# Substitutions in a minibinder against a Flavobacteriia thioredoxin domain-containing protein

The target is a thioredoxin domain-containing protein from Flavobacteriia.

Target sequence: MFNRIALLILMSMGWMLPAQAQTYVTDATMDETVMQENDRMVVLFFTATWCGPCQYMKPIINSIKDEVDVDIYYLDTDNNTADDILHVTSIPTYYFIKNGRKLGQTTGTLKRARLIQLIQRHDAMTVTGDLLPYRGKPSKFSIKEGHSKELSYDSIDKVWYDAAQLNATAWNYTSESSHLQDVQAALVMINRSIELEETVSALETKAFLLLRLNRKKEAKLVIDQGLKLARKRNEFTGILEGLLERL

Starting binder sequence: MTKEEMIERILEYIPQVEDGRAKRYFQESLPEYAGEEDPAKSYRLLAVLLANAKEYVEWERAARQ

Here is the predicted structure of the unmutated complex.
Amino acid sequence: MFNRIALLILMSMGWMLPAQAQTYVTDATMDETVMQENDRMVVLFFTATWCGPCQYMKPIINSIKDEVDVDIYYLDTDNNTADDILHVTSIPTYYFIKNGRKLGQTTGTLKRARLIQLIQRHDAMTVTGDLLPYRGKPSKFSIKEGHSKELSYDSIDKVWYDAAQLNATAWNYTSESSHLQDVQAALVMINRSIELEETVSALETKAFLLLRLNRKKEAKLVIDQGLKLARKRNEFTGILEGLLERL
Amino acid sequence: MTKEEMIERILEYIPQVEDGRAKRYFQESLPEYAGEEDPAKSYRLLAVLLANAKEYVEWERAARQ
């Protein structure tokens, strides 16, 4: 039977794809690997090729992968931005993550037995705390939903990794006629957009939202940030300069 | 230049703005600035908006070249 022979060949050659998921993740793959909401703990190991202690730890980490029931991923800090977004300031660093929330962290080299102990201890923890800024789905307690359907928790969650769509949606609520509750929800969206990708357009949107909320000191900081970026990139500055006059 | 003249000039620039975000900014700022309660502040804001509308149209034209 062609399908059975092809299936058996694929099962014996199905190992042409690695039997285990890839060890390294990138900014583009973090959502589908590290930030999944499937009740499996992830160990995220922040590393770089120039980091001697990180290279020392890699064979140790590889040796325990089959002894622990958690997913382990490496993030190269030189080729990604997730370490900056997650506020990692030294390497090697280990984040223990479940359902998008940080259970704990540690840094430095670890003996094999200690690493296993830390993994098992964190895996047994009740999941609490705030969503991580990189994966962090907005908590129902950290924002109020807007009146508009696109500002519901579910709608915001669907675009949480799309910088352009977050900005485009938030921009719709910069009008003077917008409900202030919608403006507050849009501010969450634009902060996330800037976190993913800093653009003059997104900084303009944030400045408008802050002015609608009468947060003038913060708006001035964002306007100054946007002007600096626009001048560096040779982009139009007049809108931000006009907003500065409104203060 | 009078406030009314500035308003008319801004209204002439707005349809020349091609970018939708910028066009909406000018469209919405105009009545807000014209309606400012302090007449001196209203005049100053309209003068800034007019200069920006002109500069933006010129910037878009230059960017297309």
């Amino acid at each position: 039977m062609f399908n059975r022979i092809a299936l058996l060949i694929l099962m014996s050659m199905g190992w042409m794809l690695p039997a285990q998921a890839q060890t390294y993740v990138t900014d583009a793959t973090m959502d589908e690997t590290v930030m999944q909401e499937n009740d499996r703990m992830v160990v995220l190991f922040f590393t770089a090729t120039w980091c001697g202690p990180c290279q020392y730890m890699k064979p140790i980490i590889n040796s325990i992968k089959d002894e622990v029931d958690v997913d382990i991923y490496y993030l190269d800090t030189d080729n990604n931005t997730a370490d900056d977004i997650l506020h990692v300031t030294s390497i090697p660093t280990y984040y223990f993550i479940k359902n998008g929330r940080k259970l704990g962290q540690t840094t430095g080299t670890l003996k094999r037995a200690r690493l296993i102990q830390l993994i098992q201890r964190h895996d047994a923890m009740t999941v609490t705390g705030d969503l991580l800024p990189y994966r962090g789905k907005p908590s129902k307690f950290s924002i109020k939903e807007g009146h508009s359907k696109e500002l519901s928790y579910d709608s915001i969650d669907k675009v949480w990794y799309d910088a352009a769509q977050l900005n485009a949606t938030a921009w719709n609520y910069t009008s003077e006629s917008s409900h202030l509750q919608d403006v507050q929800a849009a501010l969450v969206m634009i902060n996330r957009s800037i976190e993913l990708e800093e653009t003059v357009s997104a900084l303009e949107t944030k400045a408008f939202l802050l002015l609608r909320l009468n947060r003038k000191k913060e708006a001035k900081l964002v306007i100054d940030q946007g002007l600096k970026l626009a001048r560096k990139r040779n982009e139009f500055t007049g809108i931000l300069e006009g907003l500065l006059e409104r203060l | 230049m009078t406030k009314e003249e500035m308003i008319e000039r801004i209204l002439e620039y707005i349809p020349q703005v091609e970018d939708g975000r910028a066009k909406r900014y000018f469209q919405e700022s105009l009545p807000e600035y014209a309606g400012e309660e302090d007449p001196a502040k209203s005049y100053r804001l309209l003068a800034v908006l007019l200069a920006n509308a002109k500069e933006y149209v010129e910037w878009e034209r230059a960017a297309r070249q």

Every structure described here, and every gain, loss or tie in rank, is a computed prediction rather than a measurement.

## A22E, R24N and Y25W

The mutant combining A22E, R24N and Y25W, all in binder helix 2, ranks far lower than the starting design. Originally, Ala22 grazes target Ile239, Arg24 lies against target Trp171 and hydrogen-bonds to its backbone and to Thr174, and Tyr25 rests on target Phe208 and Ile239. The mutant cannot be placed reliably on the target. A charge beside Ile239, a shorter reach at position 24 or a bulkier ring could each contribute. The start remains the working design.

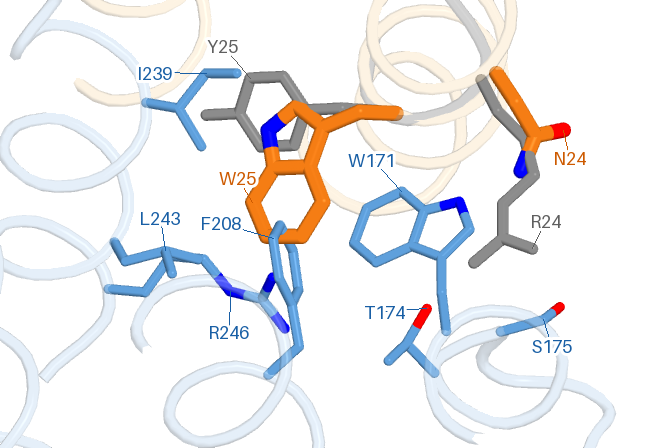
Y25W and R24N overlaid on the earlier pose near target Trp171, Thr174, Phe208 and Ile239, with old side chains gray, new ones orange and target residues blue. In every panel, a dashed line is a polar contact in that particular model; a bond that most other predictions lack is treated as absent in the text.

## N52D

N52D ranks lower than the working design. Asn52, in binder helix 3, sits against target Gly238 and hydrogen-bonds to its backbone, whereas the mutant's placement is uncertain. Aspartate has a similar shape but lacks the amide hydrogen donor and adds negative charge near target Glu241, either of which may be unfavorable.

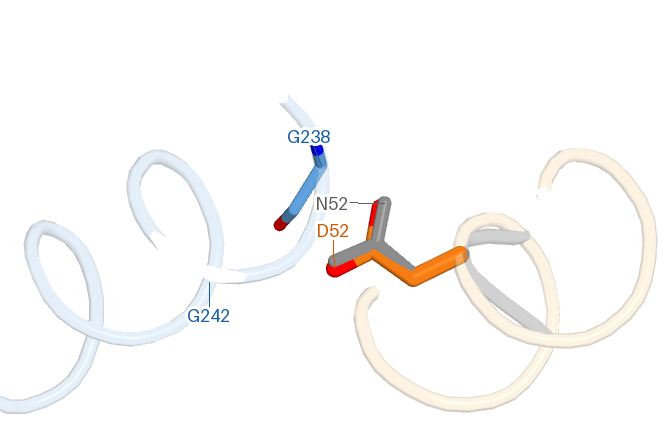
N52D overlaid on the earlier pose, beside target Gly238 and Gly242.

## E32H

With E32H, the rank is essentially unchanged. Glu32, in binder helix 2, forms a salt bridge with target Arg246 but also lies near the like-charged Glu176. Histidine gives up the bridge and instead touches and hydrogen-bonds to Glu176. The gain and loss appear to cancel, and Glu32 stays.

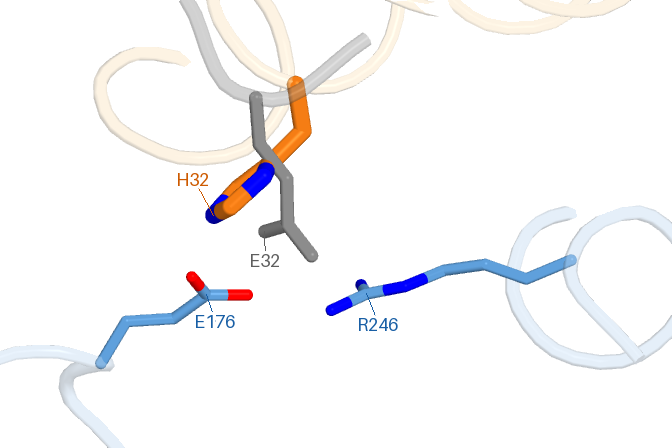
E32H with target Glu176 and Arg246.

## R21D, R24A and W59Q

Together, R21D, R24A and W59Q rank far lower. In the working design, both binder arginines lie against target Trp171, Arg21 hydrogen-bonds to target Ser201 and Thr205, and Trp59 in helix 3 covers target Phe236. No dependable binding arrangement emerges for the mutant. It shortens side chains at both ends of the interface, so the loss cannot be assigned to any one substitution.

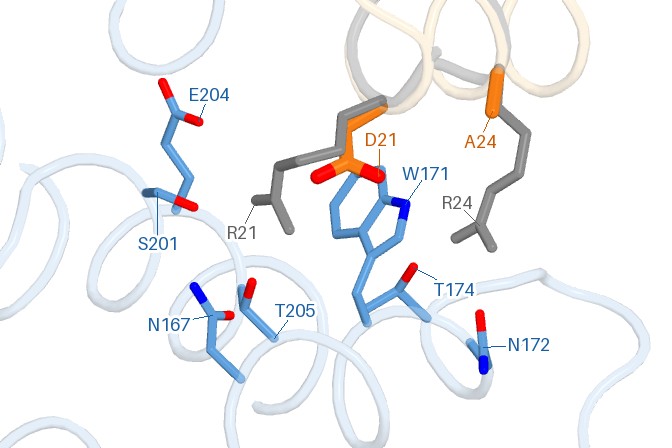
R21D and R24A overlaid on the earlier pose, with target Trp171, Thr174, Ser201, Glu204 and Thr205.

## N52Q

The N52Q mutant ranks lower, and its position on the target is poorly defined. Glutamine retains the amide of binder Asn52, so a hydrogen donor is apparently not enough. The extra methylene may misalign that group with the backbone of target Gly238.

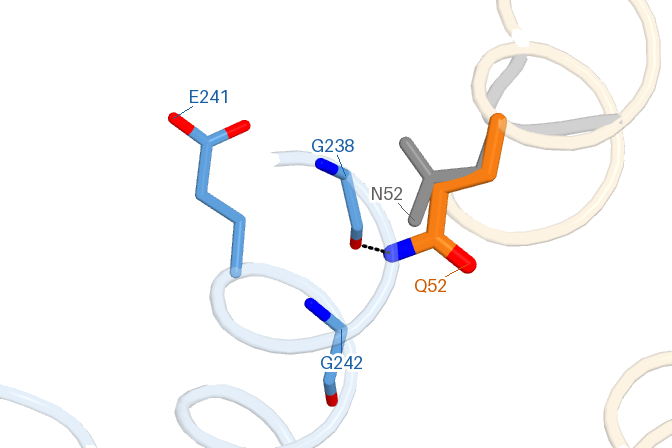
N52Q with target Gly238, Glu241 and Gly242.

## N52H

N52H ranks higher and becomes the working design. Binder His52 preserves the contact and backbone hydrogen bond with target Gly238, and also reaches target Glu241, touching it and hydrogen-bonding to it. A rigid ring with two nitrogens plausibly spans these partners in a way that asparagine, aspartate and glutamine do not.

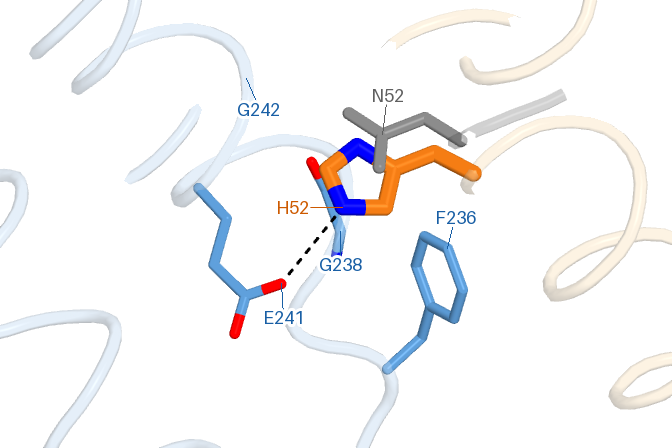
N52H with target Phe236, Gly238, Glu241 and Gly242.

## E28D

E28D leaves the rank about where it was. Glu28, in binder helix 2, only brushes target Ser175 in the working design, and the shorter aspartate has no persistent partner. This peripheral contact seems dispensable, and the substitution is not adopted here.

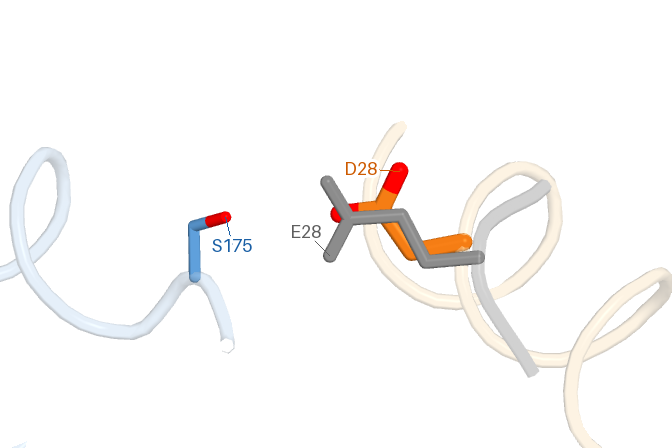
E28D beside target Ser175.

## Y56Q

Y56Q ranks far lower. Tyr56, in binder helix 3, rests against Phe236 in a target loop, and the glutamine mutant finds no well-defined placement. A shorter, polar side chain probably covers the phenyl ring less well.

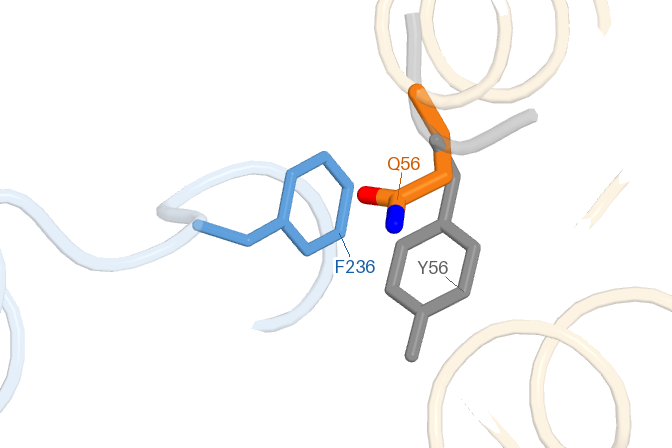
Y56Q beside target Phe236.

## Y56K

The Y56K mutant ranks far higher and is carried forward. Binder Lys56 still lies against target Phe236, while binder Trp59 gains contacts with Asn234 and Glu235 in the same target loop. Binder Glu55 also comes near target Glu241, a like-charge pairing that is evidently tolerated.

Position 56 therefore need not be aromatic. Lysine's long hydrocarbon stem may cover Phe236 while letting the helix settle closer to the loop. Its charge may also suit the acidic surroundings, although no salt bridge appears.

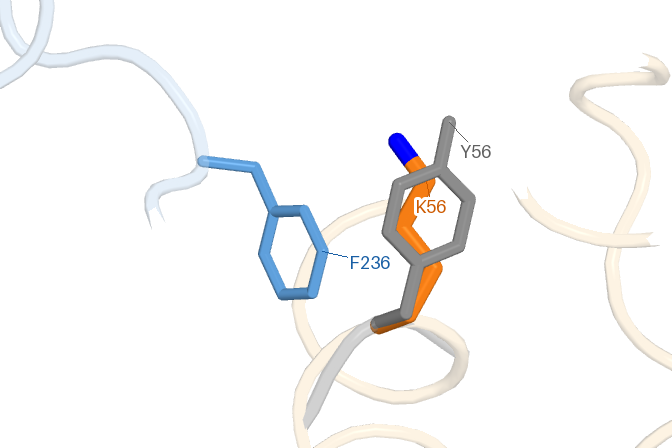
Y56K beside target Phe236.

## R21K, E32V and K56Y

Combining R21K, E32V and K56Y gives a mutant that ranks far lower, with no reliable placement. In the working design, binder Arg21 contacts target Trp171, hydrogen-bonds to Ser201 and Thr205, and forms a salt bridge with Glu204. Lysine keeps the charge but lacks the flat guanidinium group that serves these partners together. Valine removes an acid near target Glu176, and K56Y undoes the preceding gain, so the cost of R21K itself is unknown.

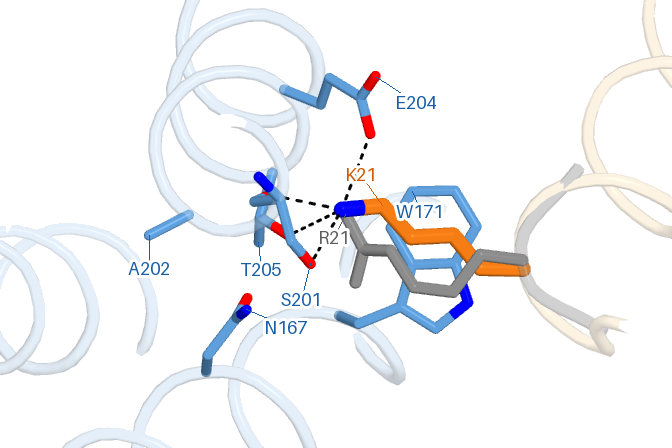
R21K with target Trp171, Ser201, Glu204 and Thr205.

## A22V, E28D and Y33H

The mutant carrying A22V, E28D and Y33H ranks higher, and all three enter the working design. Binder Val22 makes a firm nonpolar contact with target Ile239, which alanine only grazed. His33 stays against target Arg246 without the hydrogen bond that tyrosine made, and Asp28 again has no lasting partner.

Elsewhere in the binder, Tyr25 gains contact with target Trp171, and Glu32 meets target Glu176 and forms a salt bridge with Arg212. Helix 2 may be seated more snugly. E28D made little difference alone, which points toward the other substitutions without distinguishing between them.

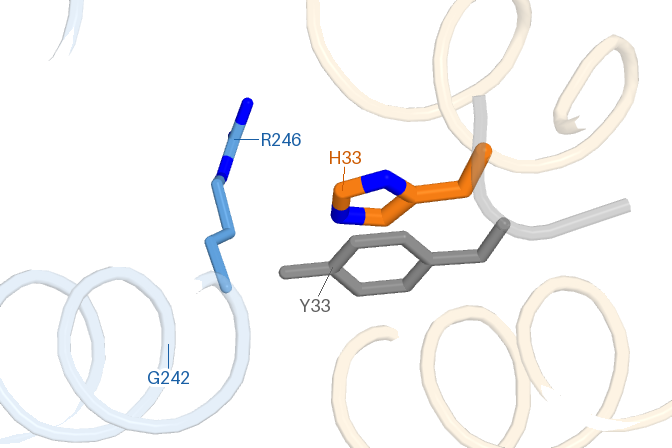
Y33H with target Gly242 and Arg246.

## V48A

V48A ranks level with the working design. Val48, in binder helix 3, leans on target Glu245, which alanine scarcely reaches. This contact between a nonpolar and a charged side chain seems to contribute little. Valine is retained.

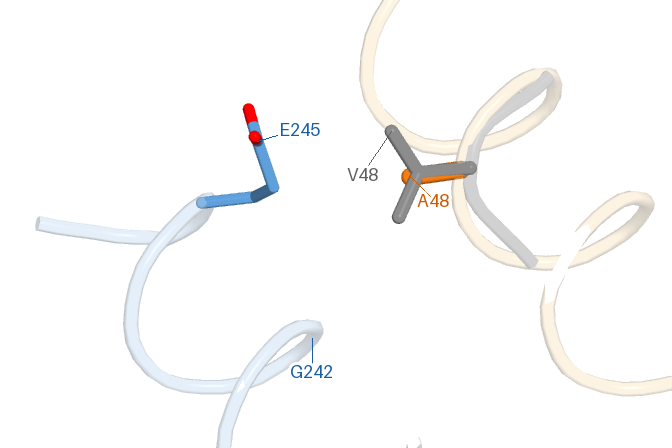
V48A with target Gly242 and Glu245.

## Y25W, H52S and E55M

Y25W, H52S and E55M together rank far lower. Binder Trp25 keeps target Phe208 and Ile239 and adds Gly242, but loses Trp171. Ser52 makes only glancing contacts, giving up histidine's hydrogen bonds to target Gly238 and Glu241. Met55 trades the like-charge approach to Glu241 for contact with target Phe236.

The salt bridge from binder Glu32 to target Arg212 and the hydrogen bond from binder Arg44 to the target Glu245 backbone also disappear. These losses probably outweigh the new nonpolar contacts, though no substitution is isolated.

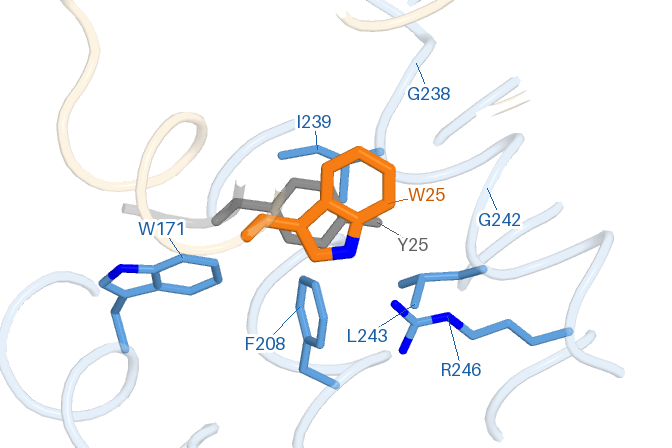
Y25W with target Trp171, Phe208, Ile239 and Gly242.

## S29R

On its own, S29R ranks lower. Ser29, in binder helix 2, hydrogen-bonds to target Arg246. Arginine reaches target Phe208 but brings positive charge close to target Arg212 and Arg246. Binder Leu45 also loses contact with Arg246, while binder Glu32 gains a hydrogen bond to the target Glu176 backbone. Repulsion and crowding likely make this basic patch better suited to serine.

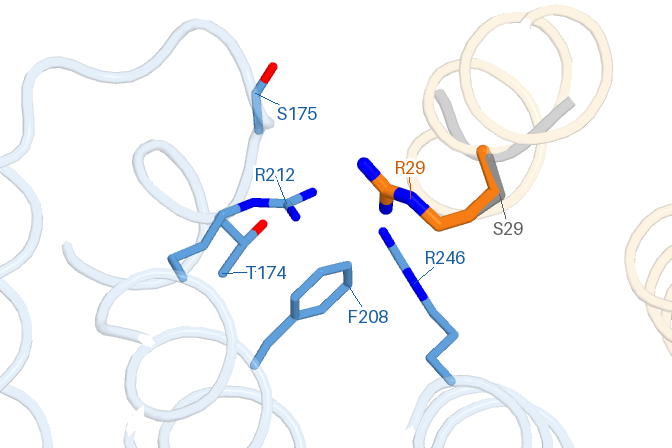
S29R with target Phe208, Arg212 and Arg246.

## Y25A

Y25A ranks far lower. Binder Tyr25 lies against target Trp171, Phe208 and Ile239, and without its ring the binder has no trustworthy placement. Alanine presumably leaves this hydrophobic patch unfilled, which suggests that Tyr25 is a central anchor.

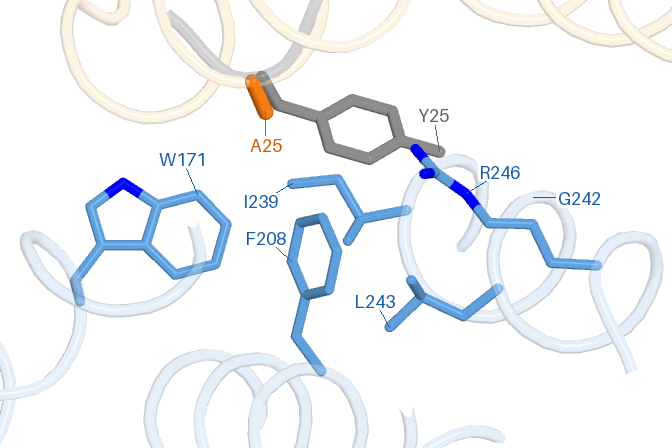
Y25A overlaid on the earlier pose, with target Trp171, Phe208 and Ile239.

## H33Y, H52N and K56Y

Restoring the starting residues through H33Y, H52N and K56Y yields a mutant that ranks far lower. Binder Tyr33 still touches target Arg246 and Tyr56 still touches target Phe236, but Asn52 holds only Gly238 and loses Glu241. Hydrogen bonds from binder Ser29 to target Arg246 and from binder Arg44 to the target Glu245 backbone are also lost. The result agrees with the earlier separate gains from His52 and Lys56, but leaves the role of His33 unresolved.

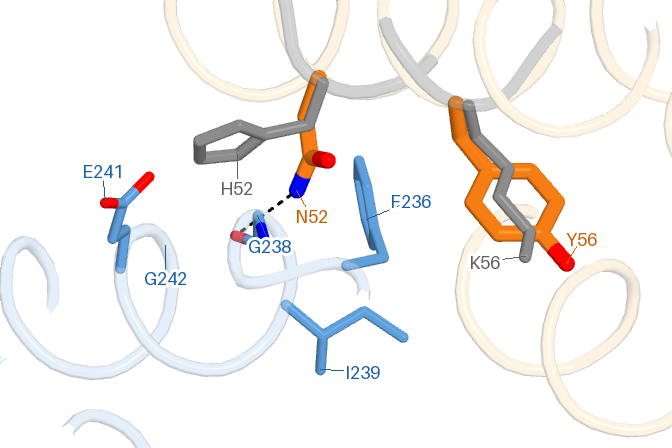
H52N and K56Y with target Phe236, Gly238 and Glu241.

## E32G, R44L and L45A

The E32G, R44L and L45A mutant ranks far lower. In the working design, binder Glu32 forms salt bridges with target Arg212 and Arg246. In binder helix 3, Arg44 engages target Glu245 through a salt bridge and a backbone hydrogen bond, and Leu45 rests on Glu245 and Arg246.

None of the replacements keeps a stable target contact. Binder Val22 picks up target Phe236, but Tyr25 loses Trp171, and Ser29 and His33 lose Arg246. The network around Arg246 appears to unravel as a whole, and glycine may also loosen helix 2.

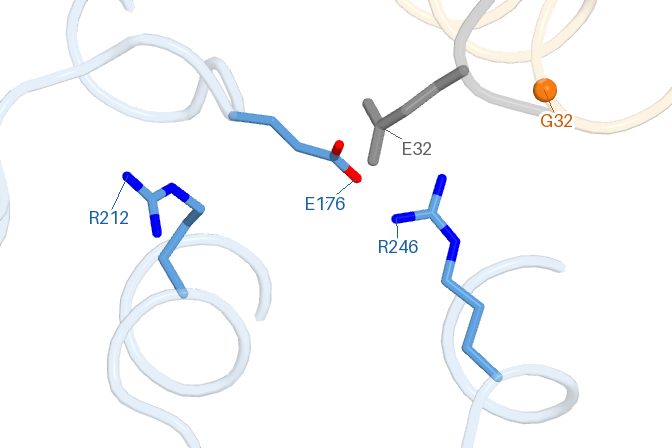
E32G with target Glu176, Arg212 and Arg246.

## R21Q

R21Q alone ranks far lower. Binder Gln21 still touches target Trp171 and hydrogen-bonds to Ser201, Glu204 and Thr205, but being neutral it cannot form arginine's salt bridge with Glu204. Binder Arg24 also loses its hydrogen bond to target Thr174, and binder Glu32 and Leu45 lose close contact with target Glu176 and Arg246, respectively. Hydrogen bonding alone thus seems insufficient, and arginine's charge and reach may help position the whole binder.

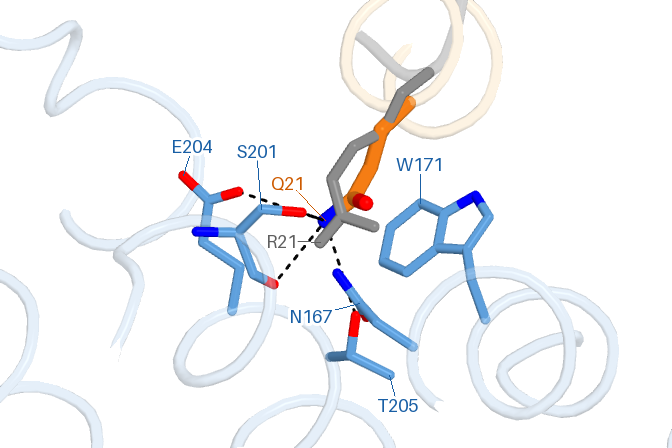
R21Q with target Trp171, Ser201, Glu204 and Thr205.

## The resulting design

The best design overall carries A22V, E28D, Y33H, N52H and Y56K. It ranks far higher than the start, and its interface is predicted with confidence.

Final binder sequence: MTKEEMIERILEYIPQVEDGRVKRYFQDSLPEHAGEEDPAKSYRLLAVLLAHAKEKVEWERAARQ

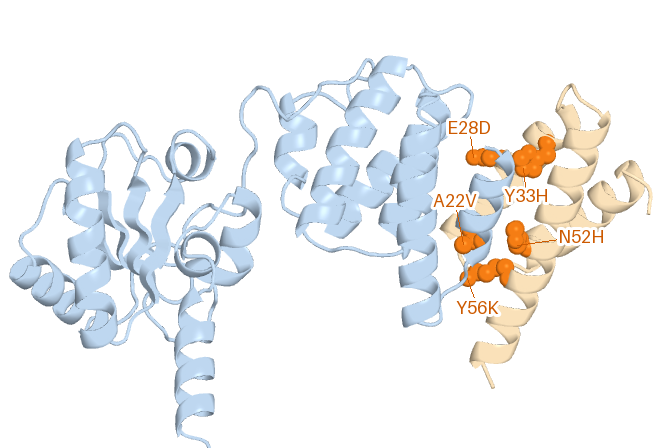
The whole final complex, with the target pale blue, the binder pale orange and side chains that differ from the start shown as orange spheres.

## What the predictions favor against this target

In binder helix 2, the predictions favor tyrosine at position 25 over the hydrophobic patch of target Trp171, Phe208 and Ile239, and arginine at position 21 to pair with target Glu204 while hydrogen-bonding to Ser201 and Thr205. Binder Val22 against target Ile239 and Arg24 against Trp171 support this core, though neither is tested alone.

In helix 3, they favor histidine at position 52, spanning target Gly238 and Glu241, and lysine at position 56 against target Phe236, with binder Trp59 covering the same loop. The target's basic Arg212 and Arg246 are met by a small polar Ser29 and an acidic Glu32 from the binder, flanked by His33 and Leu45, while binder Arg44 pairs with target Glu245. Binder positions 28 and 48 tolerate smaller side chains, and position 32 accepts histidine in the starting design.

The changes to avoid in the binder are removing the ring at position 25, neutralizing position 21, placing arginine at 29, using aspartate or glutamine at 52 or glutamine at 56, and stripping the contacts of 32, 44 and 45 together. Tryptophan at 25 appears only in far lower-ranking combinations, so it remains suspect without being ruled out.